# Mutating an antibody against a Sulfobacillus DUF393 protein

The starting design is an antibody Fv modelled against a DUF393 domain-containing protein from Sulfobacillus. Structures and binding outcomes alike are computed; none are measured.

Target: MENDSSIVVFYDEDCPACQIAVKQWKGCDEDKQLTFTSCRMPQSQQIVGDKAVDEIHVVRQGTVYSGVAALLEIYRRLPRLRYILWILLVARALGLADPLYRWFAKNRMVLGQLVK

Starting design: VH: EVQLVESGPALVKPTQTLTLTCSFSGFSLTKSGVLISWIRQPPGKALEWLALIDVTTNNKYITYSSSLKTRLTISKDTSKSQVVLTMTNMDPVDTATYYCAREEVDRDNYAWYLGLWGRGTLVTVSS VL: QPVLTQPPSASGTPGQRVTISCSGSSSIDIYHYVSWYQQVPGTAPKLLIYGSSYRPSGVPDRFSGSKSATSASLAISGLQSEDEADYYCAALLGSPNGVVVFGGGTKLTVL

In silico complex, binder last:
Amino acid sequence: MENDSSIVVFYDEDCPACQIAVKQWKGCDEDKQLTFTSCRMPQSQQIVGDKAVDEIHVVRQGTVYSGVAALLEIYRRLPRLRYILWILLVARALGLADPLYRWFAKNRMVLGQLVK
Amino acid sequence: EVQLVESGPALVKPTQTLTLTCSFSGFSLTKSGVLISWIRQPPGKALEWLALIDVTTNNKYITYSSSLKTRLTISKDTSKSQVVLTMTNMDPVDTATYYCAREEVDRDNYAWYLGLWGRGTLVTVSS
Amino acid sequence: QPVLTQPPSASGTPGQRVTISCSGSSSIDIYHYVSWYQQVPGTAPKLLIYGSSYRPSGVPDRFSGSKSATSASLAISGLQSEDEADYYCAALLGSPNGVVVFGGGTKLTVL
């Protein structure tokens, strides 16, 4: 029934920057490949654990991806945002993806206020 | 052997507080986690989910039905392998069979379900 | 409060295929997972289908499930007299976060 390209995105619903990102992803998910759920639900904690509030997590076919790897899984399924996938791949090749992701994750509440 | 057993009073007067206990055994705490829910069913009516508690971690994850949140309290006693539901200010419309159930997660299919149910206990609220 | 809508009743004759629908209200965002439960009168509900389409061990393969963006269906092929029961769908909500909602139930009569 479900195809092997479908993923479940676990995000922090209390994070304004994350909420903005999820809204964008939902709007671009034309093939309905992404299912979104809060990492703060007890049911989600059984899959991704307590650390899921620190960075984004994605589950595909039982495998858990986090941080930059999770973002790559998301953007691979969003053709209209393919340029972001390329930016992430280049950043990872240059060794910059993890430091930038950690900086954004650490500052996500402040950045969410600025983007409002 | 995995099982859940509900216990509590069969009769409660209006305005009294109902206390129900779910006793559980045989669970693997390291595989699927242990999330215990309460569900009720008035005679001849649909199932209504009430509350959930995670009994497997030091962090207390608790969720309540939005409509009944002010009347419900769920807690655990891990030394007795029990979950307790308290519902205040009972009314005749709260007459129902009350079930406890284990919520389960299938990581391979990323699916959630209620896989194990107790037999239920009928609570009648009558003056 | 979010709502899952099921037909209140369904019927069929032995050997037929019967489908029971479950649809979400337009005012809610509930499409994570749908599970189906069978309740024989006087007993506790029993899991039939989870993840919208997966069948646990011990459930006959004549029970199947499917979903779309806002709805799910339970199908029973080769209908048997013991399939006469109440059937409920359930979903986990993202808002309110972590709340479970049941459909109103469908009473299946085997003629």
């Amino acid at each position: 029934m479900e195809n092997d390209s479908s993923i479940v995105v676990f995000y922090d619903e209390d994070c304004p920057a994350c909420q903005i990102a999820v809204k964008q992803w939902k709007g671009c998910d034309e093939d309905k490949q992404l299912t979104f759920t809060s990492c703060r639900m007890p049911q989600s904690q059984q899959i991704v654990g307590d650390k899921a509030v620190d960075e984004i997590h994605v589950v595909r076919q039982g495998t858990v991806y986090s941080g930059v790897a999770a973002l790559l899984e998301i953007y691979r399924r969003l053709p209209r945002l393919r340029y972001i996938l390329w930016i992430l791949l280049v950043a990872r090749a240059l060794g910059l993806a993890d430091p930038l992701y950690r900086w954004f994750a650490k500052n996500r509440m402040v950045l969410g206020q600025l983007v409002k | 052997e995995v099982q859940l057993v509900e216990s509590g009073p069969a009769l409660v007067k209006p305005t009294q507080t109902l206390t129900l206990t779910c006793s559980f055994s045989g669970f693997s705490l390291t595989k699927s986690g242990v999330l215990i829910s309460w569900i009720r069913q008035p005679p001849g009516k649909a199932l209504e989910w009430l509350a959930l508690i995670d009994v497997t971690t030091n962090n207390k994850y608790i969720t309540y039905s939005s409509s009944l949140k002010t009347r419900l309290t769920i807690s655990k006693d891990t030394s007795k392998s029990q979950v307790v539901l308290t519902m205040t200010n009972m009314d005749p419309v709260d007459t129902a069979t009350y079930y406890c159930a284990r919520e389960e997660v299938d990581r391979d299919n990323y699916a959630w379900y209620l896989g194990l149910w107790g037999r239920g206990t009928l609570v009648t609220v009558s003056s | 409060q979010p709502v899952l809508t099921q037909p209140p009743s369904a019927s069929g004759t032995p050997g037929q295929r019967v489908t029971i629908s479950c649809s979400g209200s337009s005012s809610i965002d509930i499409y994570h997972y749908v599970s189906w439960y069978q309740q024989v009168p006087g007993t506790a509900p029993k899991l039939l289908i989870y993840g919208s389409s997966y069948r646990p061990s011990g459930v006959p393969d004549r029970f199947s499930g499917s979903k779309s963006a806002t709805s799910a269906s339970l199908a029973i092929s080769g209908l048997q007299s013991e399939d006469e029961a109440d059937y409920y769908c359930a979903a986990l909500l993202g808002s309110p976060n972590g709340v479970v909602v049941f459909g109103g139930g469908t009473k299946l009569t085997v003629l």

Numbering runs sequentially along each chain. HC and LC mark the antibody's heavy and light chains; unmarked residues are the target's. The HC loops cover a helical stretch from Pro42 to Ile47 and reach strand residue Val8. The LC loops meet Lys26, Thr35, Thr37, Met41 and Gln43.

## HC glutamate 103 to aspartate; LC histidine 32 to asparagine, asparagine 97 to aspartate

HC Glu103 hydrogen-bonds to Gln43, LC His32 lies against Thr35 and Thr37, and LC Asn97 meets Met41. What do these mutations do to affinity?

Prediction: They reduce it. No reliable pose emerges. The shorter HC Asp103 may fall short of Gln43, but any of the mutations could be responsible.

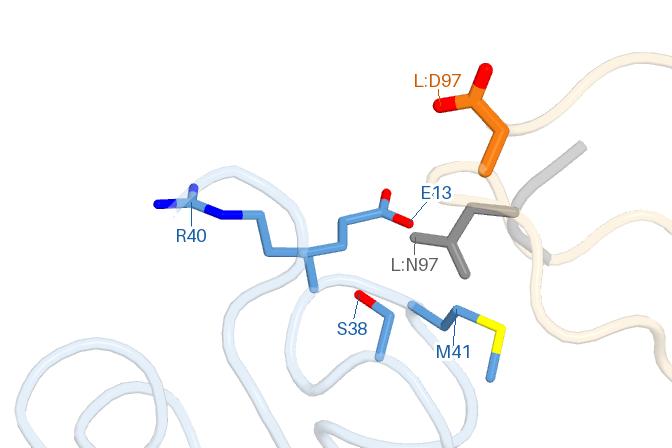
LC asparagine 97 to aspartate, overlaid on the earlier pose near Glu13 and Met41 (old side chain gray, new orange, target blue). These views use one predicted model apiece and draw its polar contacts as dashes; the text follows the consensus of the predictions, so the two can differ.

## LC histidine 32 to methionine, leucine 92 to tyrosine

LC His32 rests on Thr35 and Thr37, LC Leu92 on Met41 and Gln43. Does this pair favour binding or disfavour it?

Prediction: It disfavours it. The pose is uncertain, so contacts cannot explain why. The starting design stays the running best.

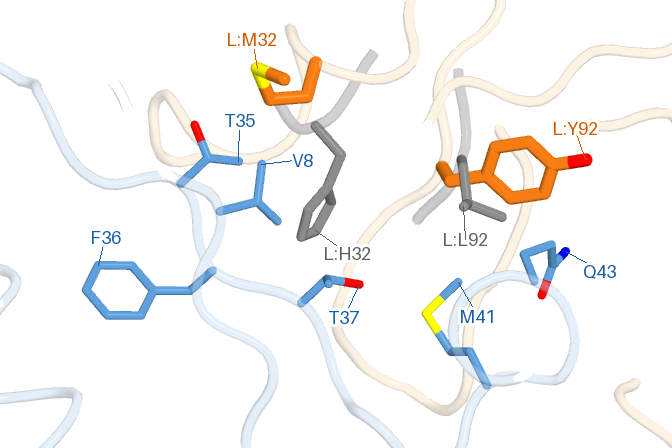
LC histidine 32 to methionine and leucine 92 to tyrosine, with Thr35, Thr37, Met41 and Gln43.

## HC tyrosine 110 to phenylalanine; LC tyrosine 31 to phenylalanine, glycine 94 to asparagine

HC Tyr110 touches Val8, LC Tyr31 has no stable contact, and LC Gly94 grazes Glu13. Is the binder better or worse?

Prediction: Better, and it becomes the running best. HC Phe110 nestles against Val8, Phe10 and Ile47, a greasy patch that plausibly suits a ring without a hydroxyl. LC Asn94 hydrogen-bonds to the Phe36 backbone, LC Phe31 stays uninvolved, and HC Trp112 leaves Gln43. The credit cannot be divided.

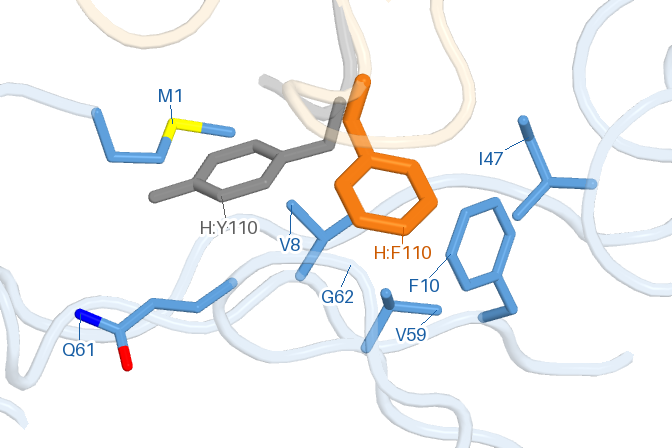
HC tyrosine 110 to phenylalanine, with Val8, Phe10 and Ile47.

## HC arginine 107 to tyrosine, aspartate 108 to tyrosine; LC proline 96 to alanine

In CDR-H3, HC Arg107 contacts Ile47 and hydrogen-bonds to the Gln46 backbone, while HC Asp108 pairs backbones with Gly62. LC Pro96 has no lasting contact. How would you describe the impact on binding?

Prediction: Negligible, most likely, so nothing carries forward. HC Tyr108 adds packing on Gln61, but HC Tyr107 keeps only Ile47, and hydrogen bonds to Asp50 and Glu13 disappear elsewhere. Gains and losses may cancel.

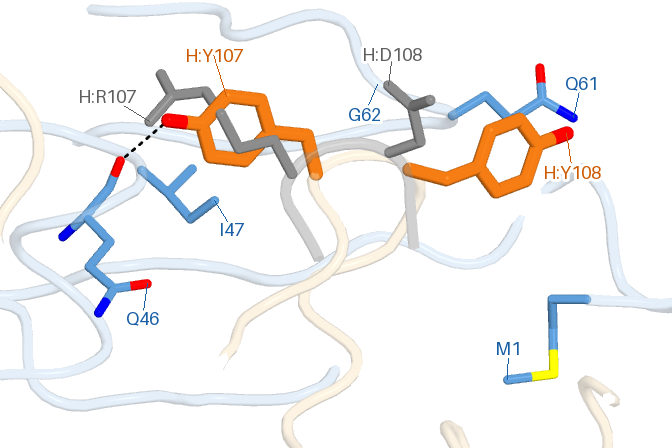
HC arginine 107 and aspartate 108 to tyrosine, with Gln46, Ile47, Gln61 and Gly62.

## HC aspartate 108 to tyrosine; LC proline 96 to alanine

The same HC Gly62-facing position and uninvolved LC proline change, with HC Arg107 retained. Does this design outperform the running best?

Prediction: It does, and both mutations stay. HC Tyr108 keeps the backbone pairing and leans on Met1 and Gln61. LC Ala96 bonds to Glu13 through its backbone, which, unlike proline's, can donate a hydrogen bond. Comparison with the previous design suggests that replacing HC Arg107 cancelled this gain.

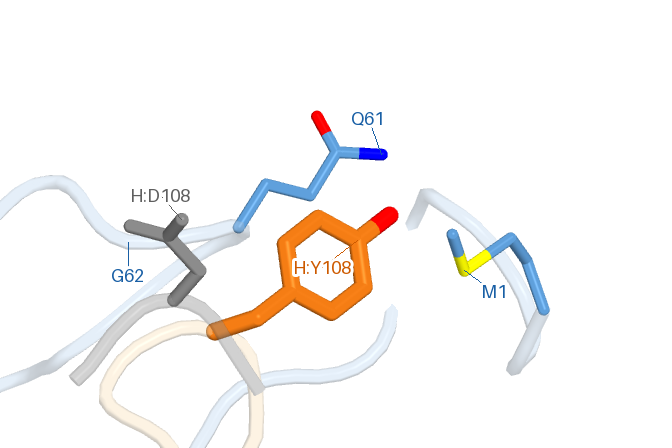
HC aspartate 108 to tyrosine, with Met1, Gln61 and Gly62.

## HC tyrosine 61 to serine

This CDR-H2 residue covers Pro42 and Gln45, hydrogen-bonding to Gln45 and Asp50. What happens to affinity?

Prediction: It holds about steady, and tyrosine stays. HC Ser61 loses Asp50 but keeps the Pro42 contact and Gln45 bond, so the ring seems dispensable.

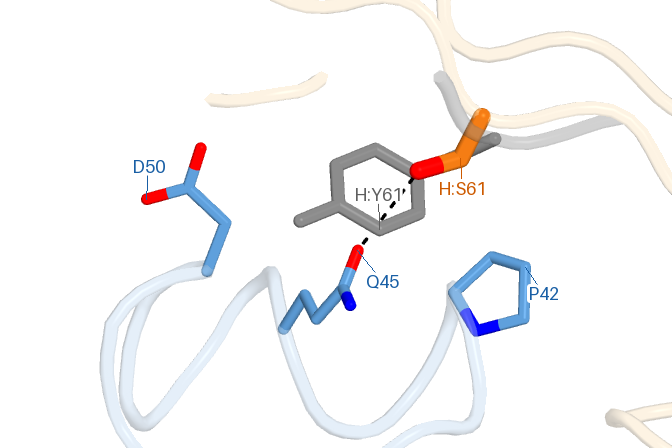
HC tyrosine 61 to serine, with Pro42, Gln45 and Asp50.

## HC leucine 52 to asparagine

HC Leu52, also in CDR-H2, sits against Pro42. Does the mutation favour binding?

Prediction: It strongly disfavours it. HC Asn52 leaves Pro42 and only brushes Gln43, while HC Leu35 loses Gln43 and Gln46. A polar amide is probably a poor partner for proline's nonpolar ring.

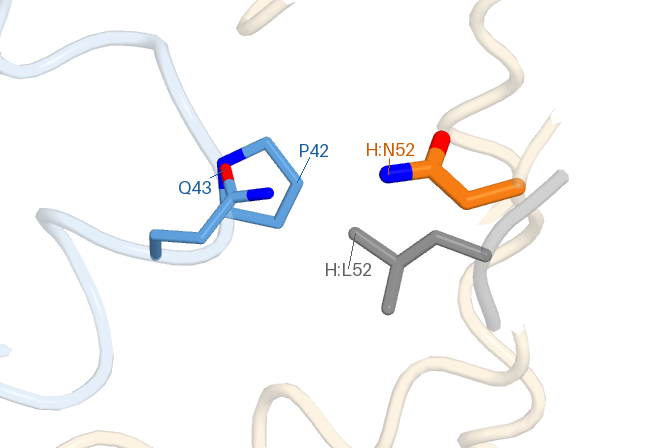
HC leucine 52 to asparagine, with Pro42 and Gln43.

## LC leucine 92 to lysine

This CDR-L3 leucine presses against Met41 and Gln43. Does lysine make a better or a worse binder?

Prediction: A worse one. LC Lys92 reaches the same residues, but HC contacts with Pro42, Gln45 and Gln46 are lost. A long, charged side chain here may unsettle the grip on the helix.

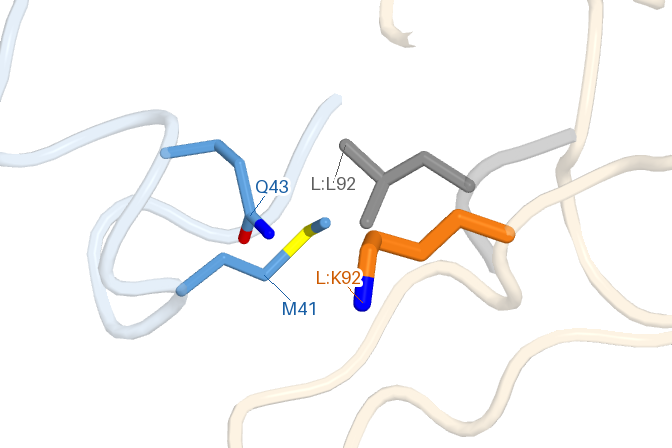
LC leucine 92 to lysine, with Met41 and Gln43.

## HC tyrosine 61 to glutamine; LC tyrosine 33 to leucine, valine 100 to leucine

HC Tyr61 engages Pro42, Gln45 and Asp50, LC Tyr33 hydrogen-bonds to Thr37, and LC Val100 skims Gln43. What is the impact on binding?

Prediction: Negative, most likely. HC Gln61 keeps only Pro42, and neither leucine makes a stable contact. Lost hydrogen bonds are a plausible cause, though no mutation is isolated.

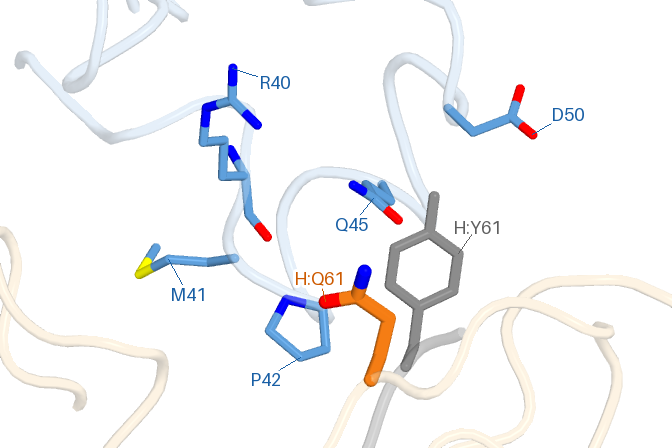
HC tyrosine 61 to glutamine, with Pro42, Gln45 and Asp50.

## HC aspartate 106 to threonine

HC Asp106, in CDR-H3, has no consistent partner. Does this design outperform the running best?

Prediction: Yes, and it takes over. HC Thr106 only grazes Ile47, but neighbouring HC Val105 regains a contact with Gln46. The benefit may be indirect, through loop shape or removal of a charge.

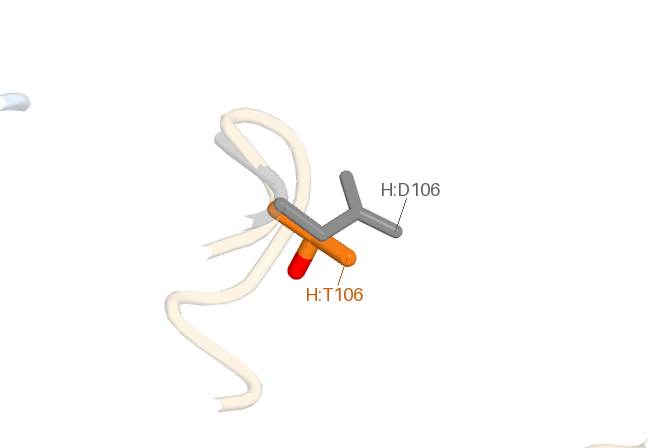
HC aspartate 106 to threonine, with no target residue close enough to draw.

## HC glycine 33 to alanine, glutamate 103 to methionine, threonine 106 to glycine

HC Gly33 and HC Thr106 lightly touch Gln46 and Ile47 respectively, and HC Glu103 bonds to Gln43. What do these mutations do to affinity?

Prediction: They reduce it sharply, leaving no trustworthy pose. Methionine cannot replace glutamate's hydrogen bond, and glycine may loosen the loop, but neither cause is established.

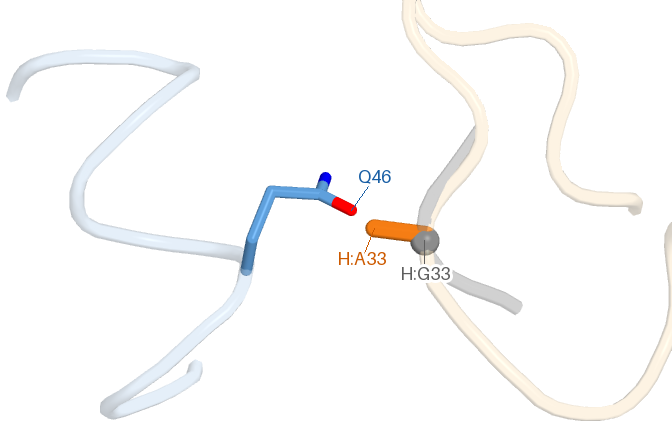
HC glycine 33 to alanine, overlaid on the earlier pose beside Gln46.

## LC leucine 93 to proline

LC Leu93 makes only glancing contact with Met41. Does proline favour or disfavour binding?

Prediction: Neither, it seems, and leucine stays. LC Pro93 touches Met41 just as lightly, suggesting a peripheral position.

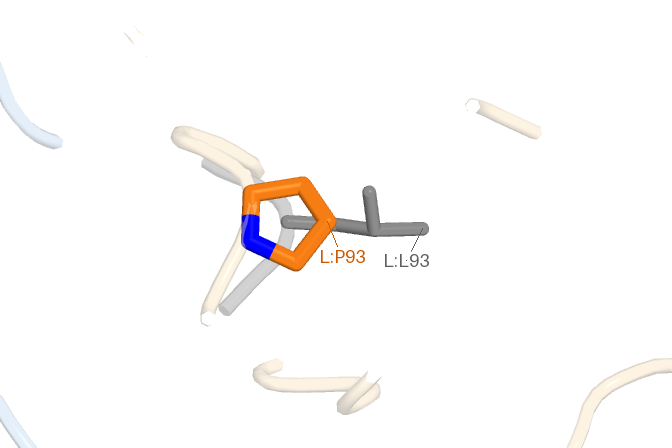
LC leucine 93 to proline, with no target residue close enough to draw.

## HC glycine 33 to methionine

This CDR-H1 glycine just reaches Gln46. Is the binder better or worse?

Prediction: It stays comparable, and glycine is retained. HC Met33 lies along Gln45 and Gln46, with a backbone hydrogen bond to the latter. There is apparently room, but extra contact brings no clear benefit.

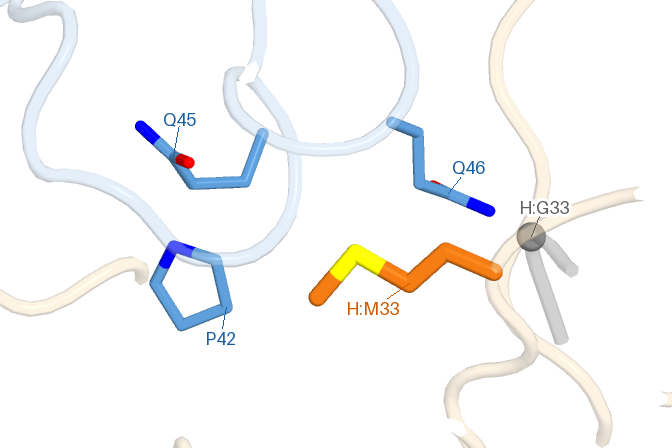
HC glycine 33 to methionine, with Pro42, Gln45 and Gln46.

## LC histidine 32 to leucine

LC His32, in CDR-L1, now rests on Thr35. How does leucine affect binding?

Prediction: Negligibly, most likely, so histidine remains. LC Leu32 brushes Thr35, Phe36, Thr37 and Met41, perhaps trading a firm contact for diffuse ones.

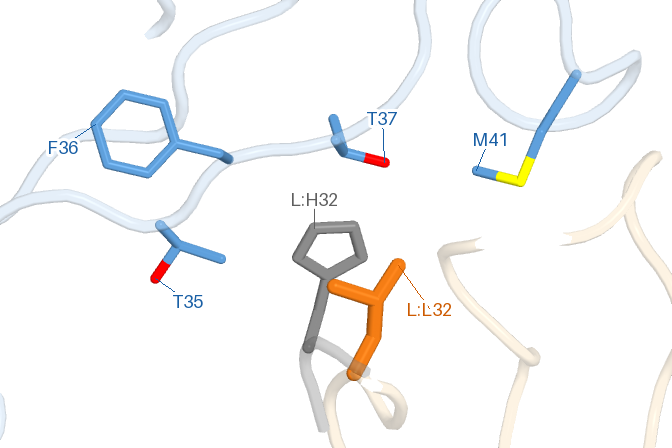
LC histidine 32 to leucine, with Thr35, Phe36, Thr37 and Met41.

## HC tyrosine 108 to glutamate, phenylalanine 110 to tyrosine; LC leucine 93 to glutamate

HC Tyr108 holds Gln61 and Gly62, HC Phe110 sits among Val8, Phe10, Ile47 and their neighbours, and LC Leu93 grazes Met41. Does this design outperform the running best?

Prediction: No, it falls far behind. HC Glu108 loses the packing and backbone pairing. HC Tyr110 gains hydrogen bonding to Ser44 but loses Met41, which LC Glu93 still skims. The weakened hold on Gln61 and Gly62 may matter, but the mutations are not separated.

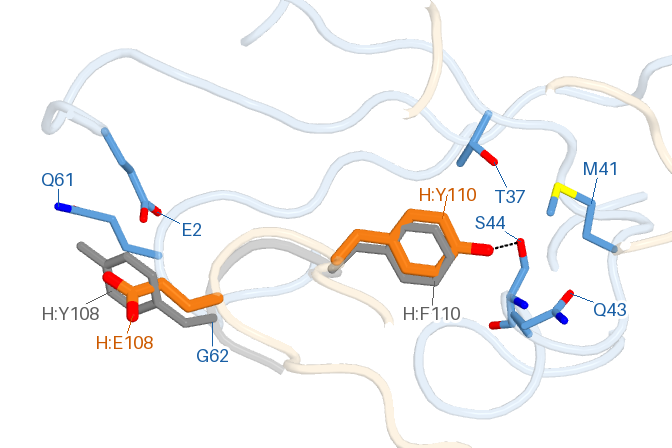
HC phenylalanine 110 to tyrosine and tyrosine 108 to glutamate, with Ser44, Gln61 and Gly62.

## The overall best design

The best design carries HC Thr106, Tyr108 and Phe110, with LC Phe31, Asn94 and Ala96. It is predicted to bind far better than the start, with a confidently modelled interface.

Final design: VH: EVQLVESGPALVKPTQTLTLTCSFSGFSLTKSGVLISWIRQPPGKALEWLALIDVTTNNKYITYSSSLKTRLTISKDTSKSQVVLTMTNMDPVDTATYYCAREEVTRYNFAWYLGLWGRGTLVTVSS VL: QPVLTQPPSASGTPGQRVTISCSGSSSIDIFHYVSWYQQVPGTAPKLLIYGSSYRPSGVPDRFSGSKSATSASLAISGLQSEDEADYYCAALLNSANGVVVFGGGTKLTVL

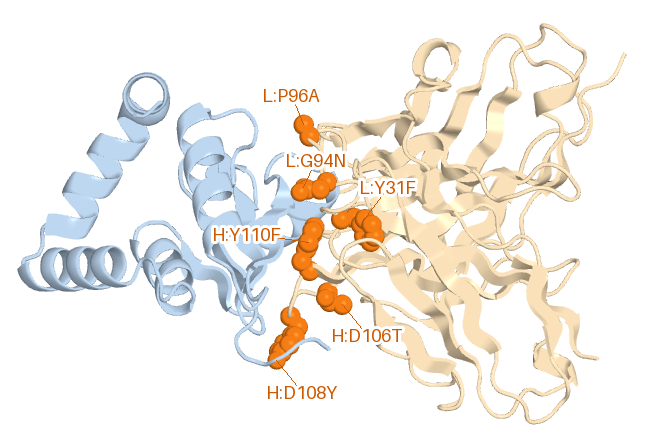
The final complex, with the target pale blue, the antibody pale orange and mutated side chains as orange spheres.

## What this target wants

The predictions favour nonpolar side chains against the Met41 to Gln43 stretch, particularly leucine at HC 52 and LC 92. They also favour arginine over tyrosine at HC 107 and threonine over aspartate at HC 106.

Supported only in combination are phenylalanine at HC 110 for the Val8, Phe10 and Ile47 patch, tyrosine at HC 108 beside Gln61, and hydrogen bonds from LC Asn94 and Ala96. HC 61 accepts tyrosine or serine, both of which bond to Gln45. HC 33, LC 32 and LC 93 each tolerate a single substitution without predicted gain.

Avoid asparagine at HC 52 and lysine at LC 92. Be wary of replacing HC Glu103, the partner of Gln43: both designs that do so lose a dependable pose, although each carries other mutations.